# Reshaping a nanobody against FliT

The target is protein FliT from Marinimicrobium: MSDTDTLKPLRQFHAFTEALLELARANEWQAFEAKAAERERLIEAINDNQFLIRVAEAGLADSMREEIADIQTLNDEITHLAEATKADIAAQLKQQNHQDKAIKAYKP

The starting nanobody, numbered sequentially like the target, is: DVQLQESGGGLVQAGGSLRLSCAASGSVDSFQSMGWWRQAPGKEREFVARILKSRLTRLADSVKGRFTISIDSAENTLALQMNRLKPEDTAVYYCFAKDDDTYWGQGTQVTVSS

Structure prediction before any mutation:
């Protein structure tokens, strides 16, 4: 069995995470949610003891650790972009409240 | 089938800088990742730096703040800028590229004198 076949669920998870980053960069959050659900279905396969044993027996534990580190790097950037979007929405709400307050001040 | 060719190695004094380059026969934009590993005499091969298709990077703790990895798409090369070099950085540096397979260069020697 090739290294690619043995690590397949993890490599698929990595590919989905790359796709999620591109959707986050494009502010395509509805598509992001759909793709994230697809990625989530791979978590049981990656956490499966038989998968982990096959990886260890094939001598691929270091390769798996490196792939996980790459995925973590991607997830950190995705989280950063999501927090920036959340902050942007909060700033827009603050601006709207300021306009409402100014309108009320001129009413009387 | 992908061929990688390192260049830029050599002898440098501690505190100095070197820039390694890796020319690829395949498009540098098509790989899932590219990067550098190094091996010092009598030691195991050690991760140095990786750049992902997304262009996010990861560096080993021992080189963070001193080394920078980058891709030049126009020149179709991978680069490793190595600053504030230490004798501990002495090693053969190997370029790699990864898609479904992993491809390695032949290595380039970096020697840092005290």
């Amino acid at each position: 069995m090739s290294d690619t076949d043995t690590l397949k669920p993890l490599r698929q998870f990595h590919a989905f995470t790359e796709a999620l980053l591109e959707l986050a960069r494009a502010n395509e959050w509805q598509a992001f949610e759909a793709k994230a659900a697809e990625r989530e279905r791979l978590i049981e396969a990656i956490n499966d003891n038989q998968f982990l044993i096959r990886v260890a027996e094939a001598g691929l534990a270091d390769s798996m650790r490196e792939e996980i580190a790459d995925i973590q790097t991607l997830n950190d950037e995705i989280t950063h972009l999501a927090e920036a979007t959340k902050a942007d929405i909060a700033a827009q709400l603050k601006q709207q409240n300021h306009q409402d307050k100014a309108i009320k001040a001129y009413k009387p | 089938d992908v061929q990688l060719q390192e260049s830029g190695g050599g002898l440098v004094q501690a505190g100095g800088s070197l820039r390694l380059s890796c020319a690829a026969s395949g498009s540098v934009d098509s790989f899932q990742s590219m990067g550098w590993w190094r091996q010092a005499p009598g030691k195991e091969r050690e991760f140095v730096a990786r750049i992902l298709k997304s262009r996010l990077t990861r560096l080993a703790d021992s080189v963070k703040g001193r080394f920078t990895i980058s891709i030049d798409s126009a020149e179709n090369t991978l680069a490793l800028q190595m600053n504030r070099l230490k004798p501990e950085d002495t090693a053969v540096y190997y370029c790699f590229a990864k898609d479904d397979d992993t491809y390695w260069g032949q290595g380039t020697q970096v020697t840092v004198s005290s």

Nothing here rests on measurement: every structure and every effect on binding is a prediction.

## The CDR2 loop

The first candidate changes binder serine 54 to leucine. The serine's backbone hydrogen-bonds to target Arg25. Incorporating leucine is predicted to reduce affinity. The variant has no reliable docked position, which suggests that a larger, greasy side chain fits poorly where the backbone comes so close to the target. The starting design remains the current lead.

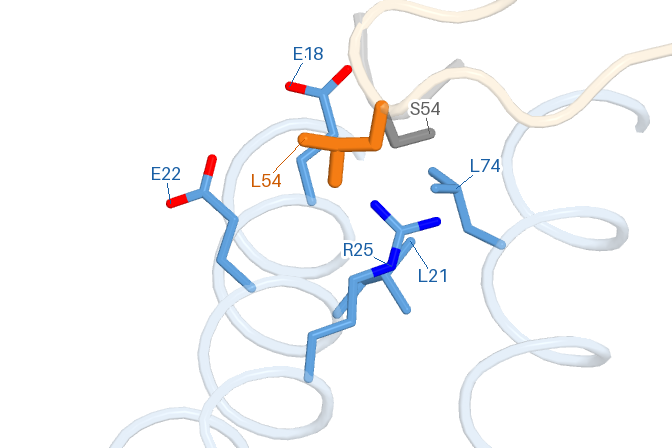
Serine 54 to leucine near target Glu18, Leu21, Glu22 and Arg25, with the old side chain gray, the new one orange and the target's residues blue. Each close-up shows one of several predicted models, with close polar atoms joined by dashes; the text goes by what most predictions agree on, which may be fewer bonds.

Next comes binder leucine 52 to arginine, at a position that rests against target Asp70 and Leu74. The predicted consequence is greatly weakened binding, and the complex becomes uncertain. Arginine might seem a natural partner for Asp70, but its long, charged side chain is probably a poor replacement for the nonpolar contact with Leu74.

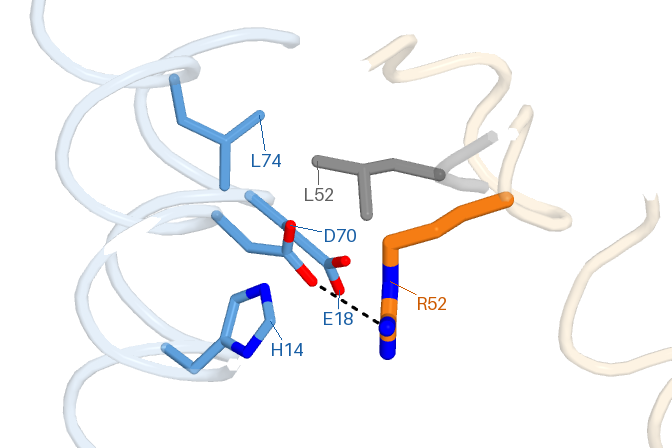
Leucine 52 to arginine, with target His14, Glu18, Asp70 and Leu74.

Another candidate pairs binder serine 54 to tyrosine with leucine 56 to serine. Ser54 holds the backbone bond to target Arg25, while Leu56 lies against target Leu21, Thr73, Leu74 and Glu77. Introduced together, these substitutions are a major predicted setback, leaving no convincing placement. Added bulk at 54, lost hydrophobic surface at 56, or both could be responsible.

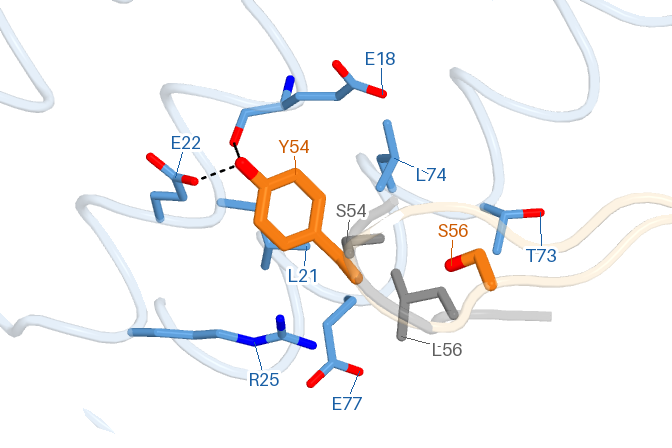
Serine 54 to tyrosine and leucine 56 to serine, with target residues including Leu21, Arg25, Leu74 and Glu77.

## CDR1 and CDR3

Binder glutamine 32 to histidine is combined with lysine 98 to arginine. Gln32 touches and hydrogen-bonds to target His14, and Lys98 forms a salt bridge with target Glu67 while sitting near the like-charged target Arg11. For this variant, predicted binding deteriorates. Its pose is too uncertain to read contacts from, and the pairing does not reveal which substitution is at fault.

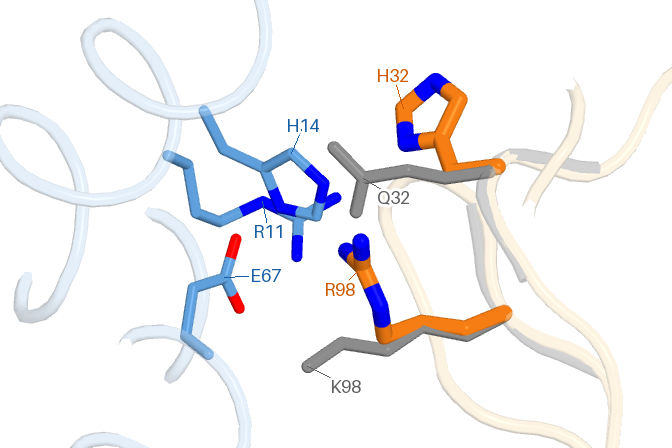
Glutamine 32 to histidine and lysine 98 to arginine, laid onto the earlier design's pose beside target Arg11, His14 and Glu67.

## Around target Glu66 and Asp70

The next substitutions are binder arginine 50 to asparagine and threonine 57 to proline. Arg50 forms salt bridges with target Glu66 and Asp70 and leans on the latter, whereas Thr57 only grazes target Thr73. Incorporating both is expected to boost affinity, and this candidate becomes the current lead.

Asn50 hydrogen-bonds to Asp70, and Pro57 still just brushes Thr73. Binder Arg58 already pairs with the same acidic residues, so Arg50 may be dispensable, and proline may stiffen the loop. Neither substitution can be credited alone.

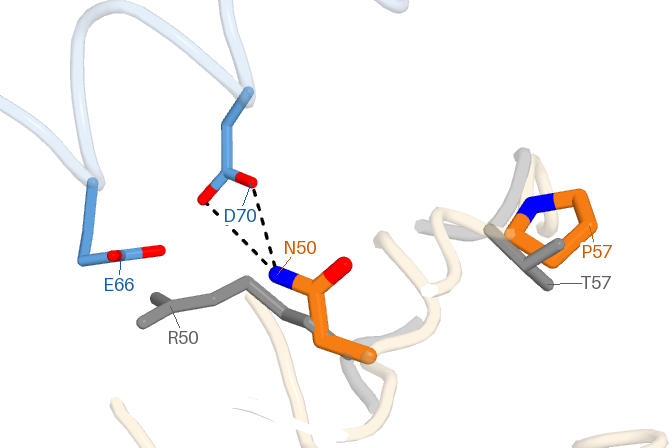
Arginine 50 to asparagine and threonine 57 to proline, with target Glu66 and Asp70.

On this lead, binder asparagine 50 to lysine accompanies leucine 56 to methionine. Asn50 has its hydrogen bond to target Asp70, and Leu56 spans target Leu21, Thr73, Leu74 and Glu77. The computed consequence is roughly preserved binding, so the lead stays.

Lys50 restores the salt bridges to Glu66 and Asp70, Met56 keeps the leucine's contacts except Leu21, and binder Ser54 gains hydrogen bonds to target Glu18. Extra polar contacts need not bring a net gain, perhaps because charged groups must shed water to form them.

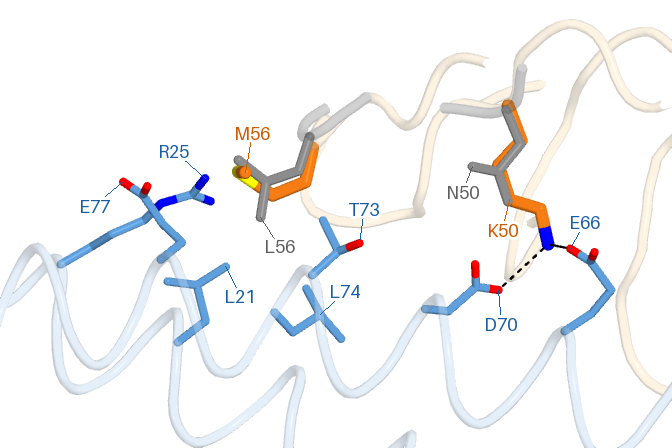
Asparagine 50 to lysine and leucine 56 to methionine, with target residues including Leu21, Glu66, Asp70 and Leu74.

Binder asparagine 50 to isoleucine is then tried with aspartate 100 to threonine. The old residues hydrogen-bond to target Asp70 and, through the backbone of Asp100, to target Thr4. Introduced into this binder, the pair is a setback for predicted binding.

The nanobody docks differently, with Ile50 against the target's Ala56 and Glu57 and Thr100 skimming the target's Gln50. Isoleucine cannot offer Asp70 a side-chain hydrogen bond, which may help explain the move, though the substitution at 100 could also contribute.

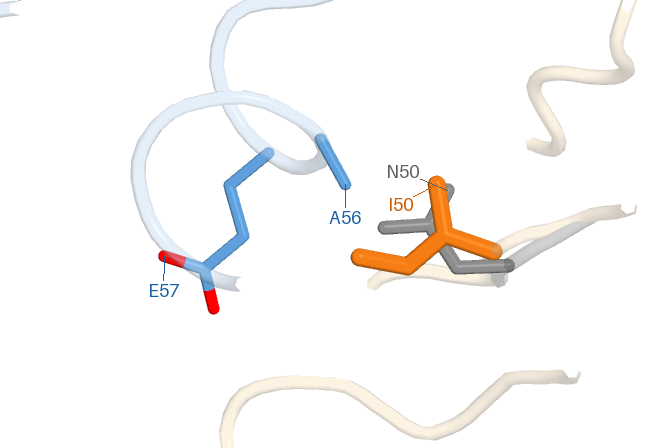
Asparagine 50 to isoleucine beside target Ala56 and Glu57, with the old binder laid onto the new pose.

The following candidate carries binder serine 54 to arginine and arginine 58 to glutamate. Ser54 makes the backbone bond to target Arg25, and Arg58 forms salt bridges with target Glu66 and Asp70 while touching target Ala69. For this variant, modelled binding deteriorates sharply, and no dependable pose emerges. Each substitution plausibly brings like charges together: glutamate faces an acidic patch, and arginine sits near Arg25.

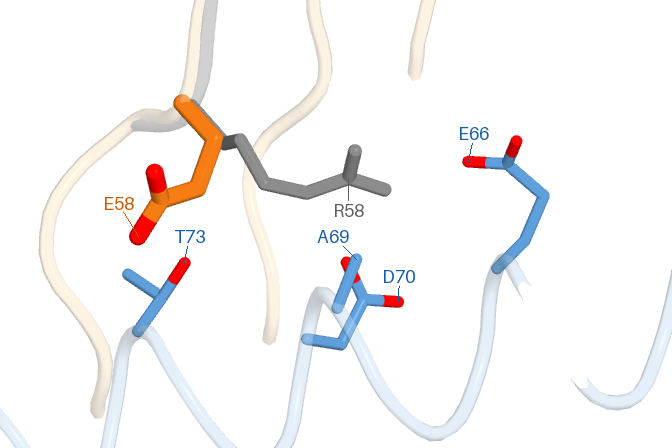
Arginine 58 to glutamate, laid onto the earlier design's pose with target Glu66, Ala69, Asp70 and Thr73.

## Near target Leu74 and Arg25

Binder leucine 56 to valine shortens the side chain that contacts target Leu21, Thr73, Leu74 and Glu77. Incorporating valine is predicted to boost affinity, giving a new current lead.

Val56 touches only Leu74 and Glu77, but binder Ser54 gains a hydrogen bond to target Glu18 and binder Arg58 now rests on Thr73. A compact hydrophobic residue may let its neighbors settle closer. The Glu18 bond is unlikely to be the whole reason, since it also appears in the Lys50 and Met56 candidate.

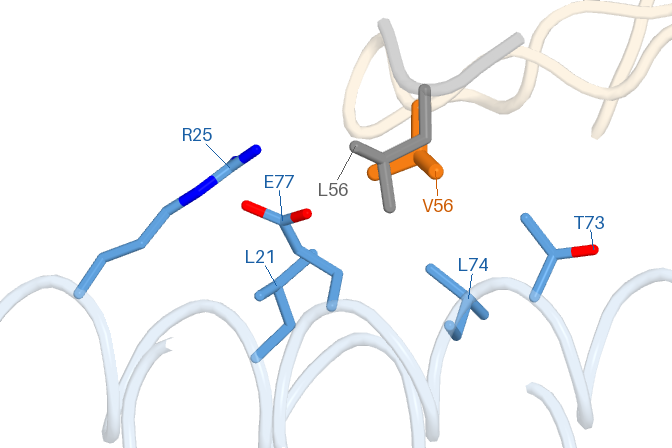
Leucine 56 to valine, with target Leu21, Arg25, Thr73, Leu74 and Glu77.

Binder serine 54 to histidine comes next, together with aspartate 100 to glutamine. Ser54 now bonds to both target Glu18 and Arg25, and the Asp100 backbone bonds to target Thr4. The expected consequence is much weaker binding, without a well-defined complex. The effects cannot be separated, but crowding at 54 would fit the results with leucine, tyrosine and arginine there.

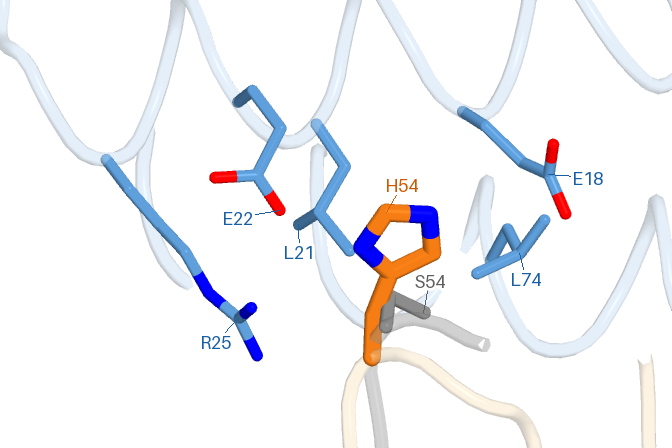
Serine 54 to histidine, with target Glu18, Leu21, Glu22, Arg25 and Leu74.

## CDR3 and its neighbors

Binder aspartate 101 to glutamate lengthens a side chain that only just reaches target Met1. Introduced into the current lead, it is an essentially neutral change for predicted binding and is not kept. Glu101 finds no lasting partner, although binder Gln32 picks up a hydrogen bond to target Arg11. Position 101 seems too peripheral to matter much.

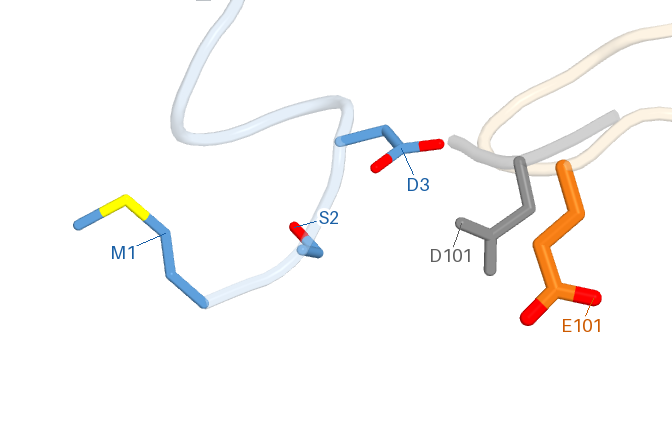
Aspartate 101 to glutamate, with target Met1, Ser2 and Asp3.

Binder lysine 98 to leucine removes a charge that pairs with target Glu67 but also lies close to target Arg11. For the leucine variant, computed binding deteriorates severely, and the docking becomes unreliable. The salt bridge apparently matters more than any relief from repulsion by Arg11.

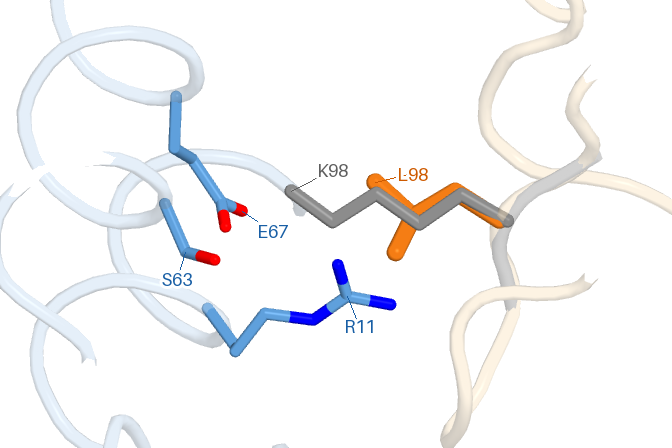
Lysine 98 to leucine, laid onto the earlier design's pose with target Arg11, Ser63 and Glu67.

With binder aspartate 101 to valine, the faint contact with target Met1 is again in play. Incorporating valine is not expected to alter affinity appreciably, and the lead is unchanged. Val101 merely brushes target Thr4, consistent with an edge position where neither charge nor hydrophobicity counts for much.

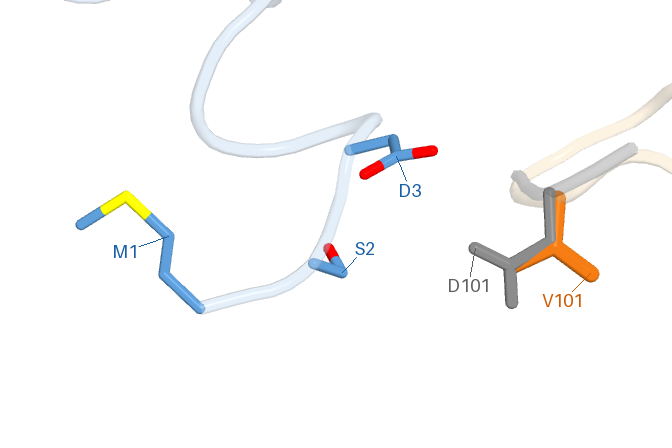
Aspartate 101 to valine, with target Met1, Ser2 and Asp3.

A further candidate joins binder leucine 52 to threonine with aspartate 101 to serine. Leu52 lies against target Asp70 and Leu74, and Asp101 grazes target Met1. The predicted consequence is greatly weakened binding.

Thr52 keeps Leu74 but loses Asp70, Ser101 lightly touches target Thr4 and Arg11, and binder Lys98 no longer sits near Arg11. Given the tolerance at 101, the smaller, more polar residue at 52 is the likelier cause.

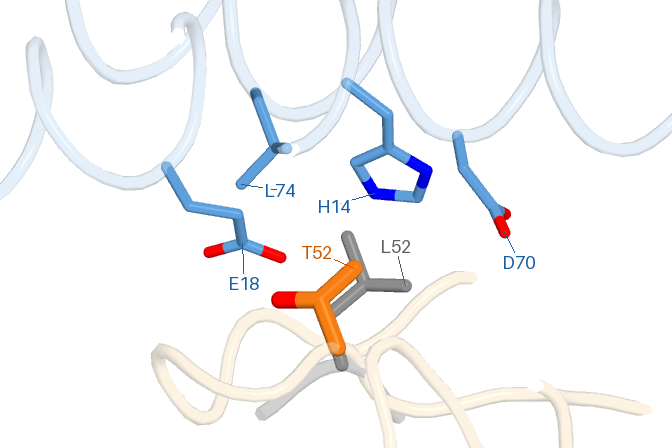
Leucine 52 to threonine, with target His14, Glu18, Asp70 and Leu74.

## Contacts on either side of the site

Binder lysine 53 to isoleucine is combined with lysine 98 to arginine. Lys53 hardly contacts target Glu18, while Lys98 pairs with target Glu67 near target Arg11. Introduced together, they are an improvement for predicted binding, and the candidate becomes the current lead.

Ile53 sits against Glu18, and Arg98 keeps the salt bridge while also leaning on Arg11, as arginines can despite their shared charge. Binder Gln32 loses its contacts with target His14, and binder Asp99 its backbone bond to Arg11. Closer packing may outweigh these losses. Arg98 also appears in the unfavorable His32 candidate, so its own contribution remains uncertain.

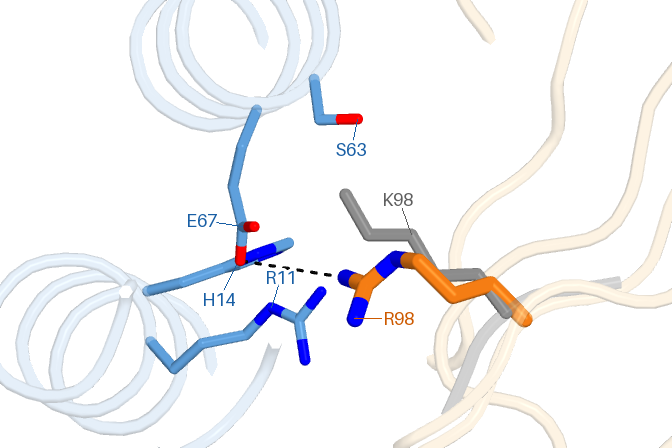
Lysine 98 to arginine, with target Arg11, His14, Ser63 and Glu67.

Binder isoleucine 53 to lysine is next paired with valine 56 to tryptophan. In the current lead, Ile53 contacts target Glu18 and Val56 contacts target Leu74. For this variant, predicted binding deteriorates steeply, and no trustworthy pose is found. Earlier leads accommodate Lys53, so the bulky tryptophan is the stronger suspect, though losing the isoleucine may add to the cost.

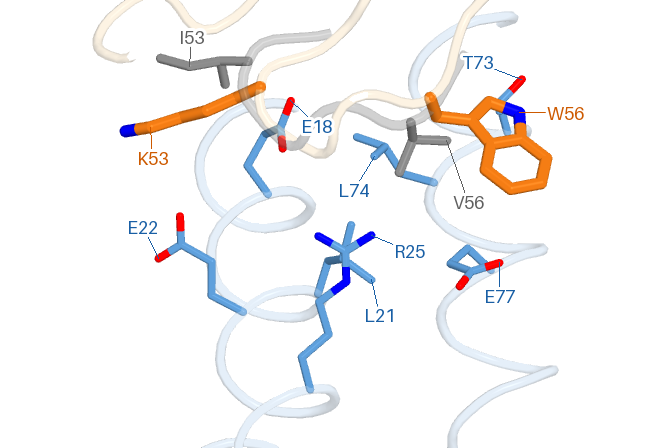
Isoleucine 53 to lysine and valine 56 to tryptophan, with target residues including Glu18, Leu21, Leu74 and Glu77.

Binder threonine 102 to serine alters a CDR3 residue with no persistent target contact. Incorporating serine is predicted to leave affinity about the same, and the lead stays. Ser102 likewise makes no lasting contact, so the missing methyl group presumably matters little.

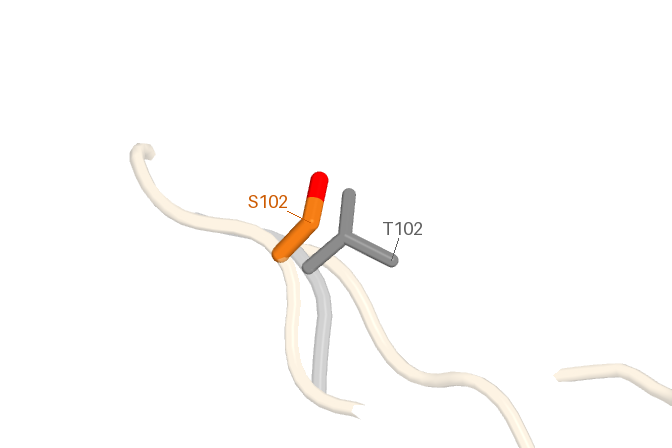
Threonine 102 to serine, with no target residue close enough to be drawn.

## What FliT asks of a binder

The best design overall carries Asn50, Ile53, Val56, Pro57 and Arg98. Its interface is modelled with confidence, and it is predicted to bind far better than the starting nanobody.

Its sequence is: DVQLQESGGGLVQAGGSLRLSCAASGSVDSFQSMGWWRQAPGKEREFVANILISRVPRLADSVKGRFTISIDSAENTLALQMNRLKPEDTAVYYCFARDDDTYWGQGTQVTVSS

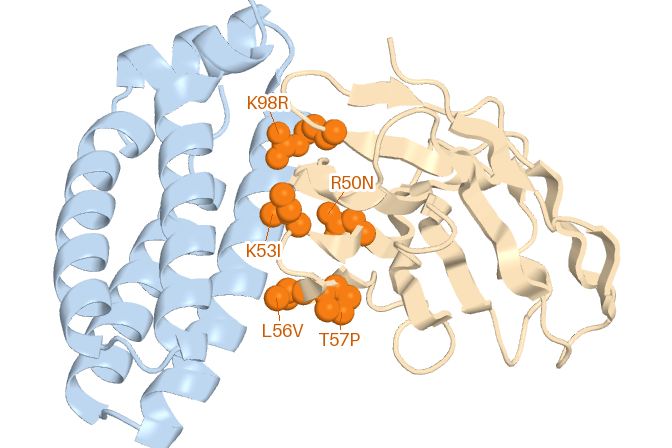
The final complex, with the target pale blue, the binder pale orange and the side chains that differ from the start as orange spheres.

On this helical surface, the predictions favor positive binder residues at 58, facing target Glu66 and Asp70, and at 98, facing target Glu67. Binder Trp37, never varied, also rests on Glu66. Position 50 suits a hydrogen-bond donor for Asp70, with asparagine sufficient in the presence of Pro57.

Against target Leu74, the predictions favor moderately sized hydrophobic residues: leucine at binder position 52 and valine at 56. They also favor a small serine at 54, bonding to target Glu18 and Arg25, with Ile53 alongside Glu18. Binder Asp100 contributes a backbone bond to target Thr4, while 101 and 102 tolerate change with little predicted effect.

The substitutions to avoid, by these predictions, are bulk at 54, a charged or small polar residue at 52, and loss of the positive charge at 98. Evidence from paired substitutions also argues against glutamate at 58, isoleucine at 50, and either serine or tryptophan at 56.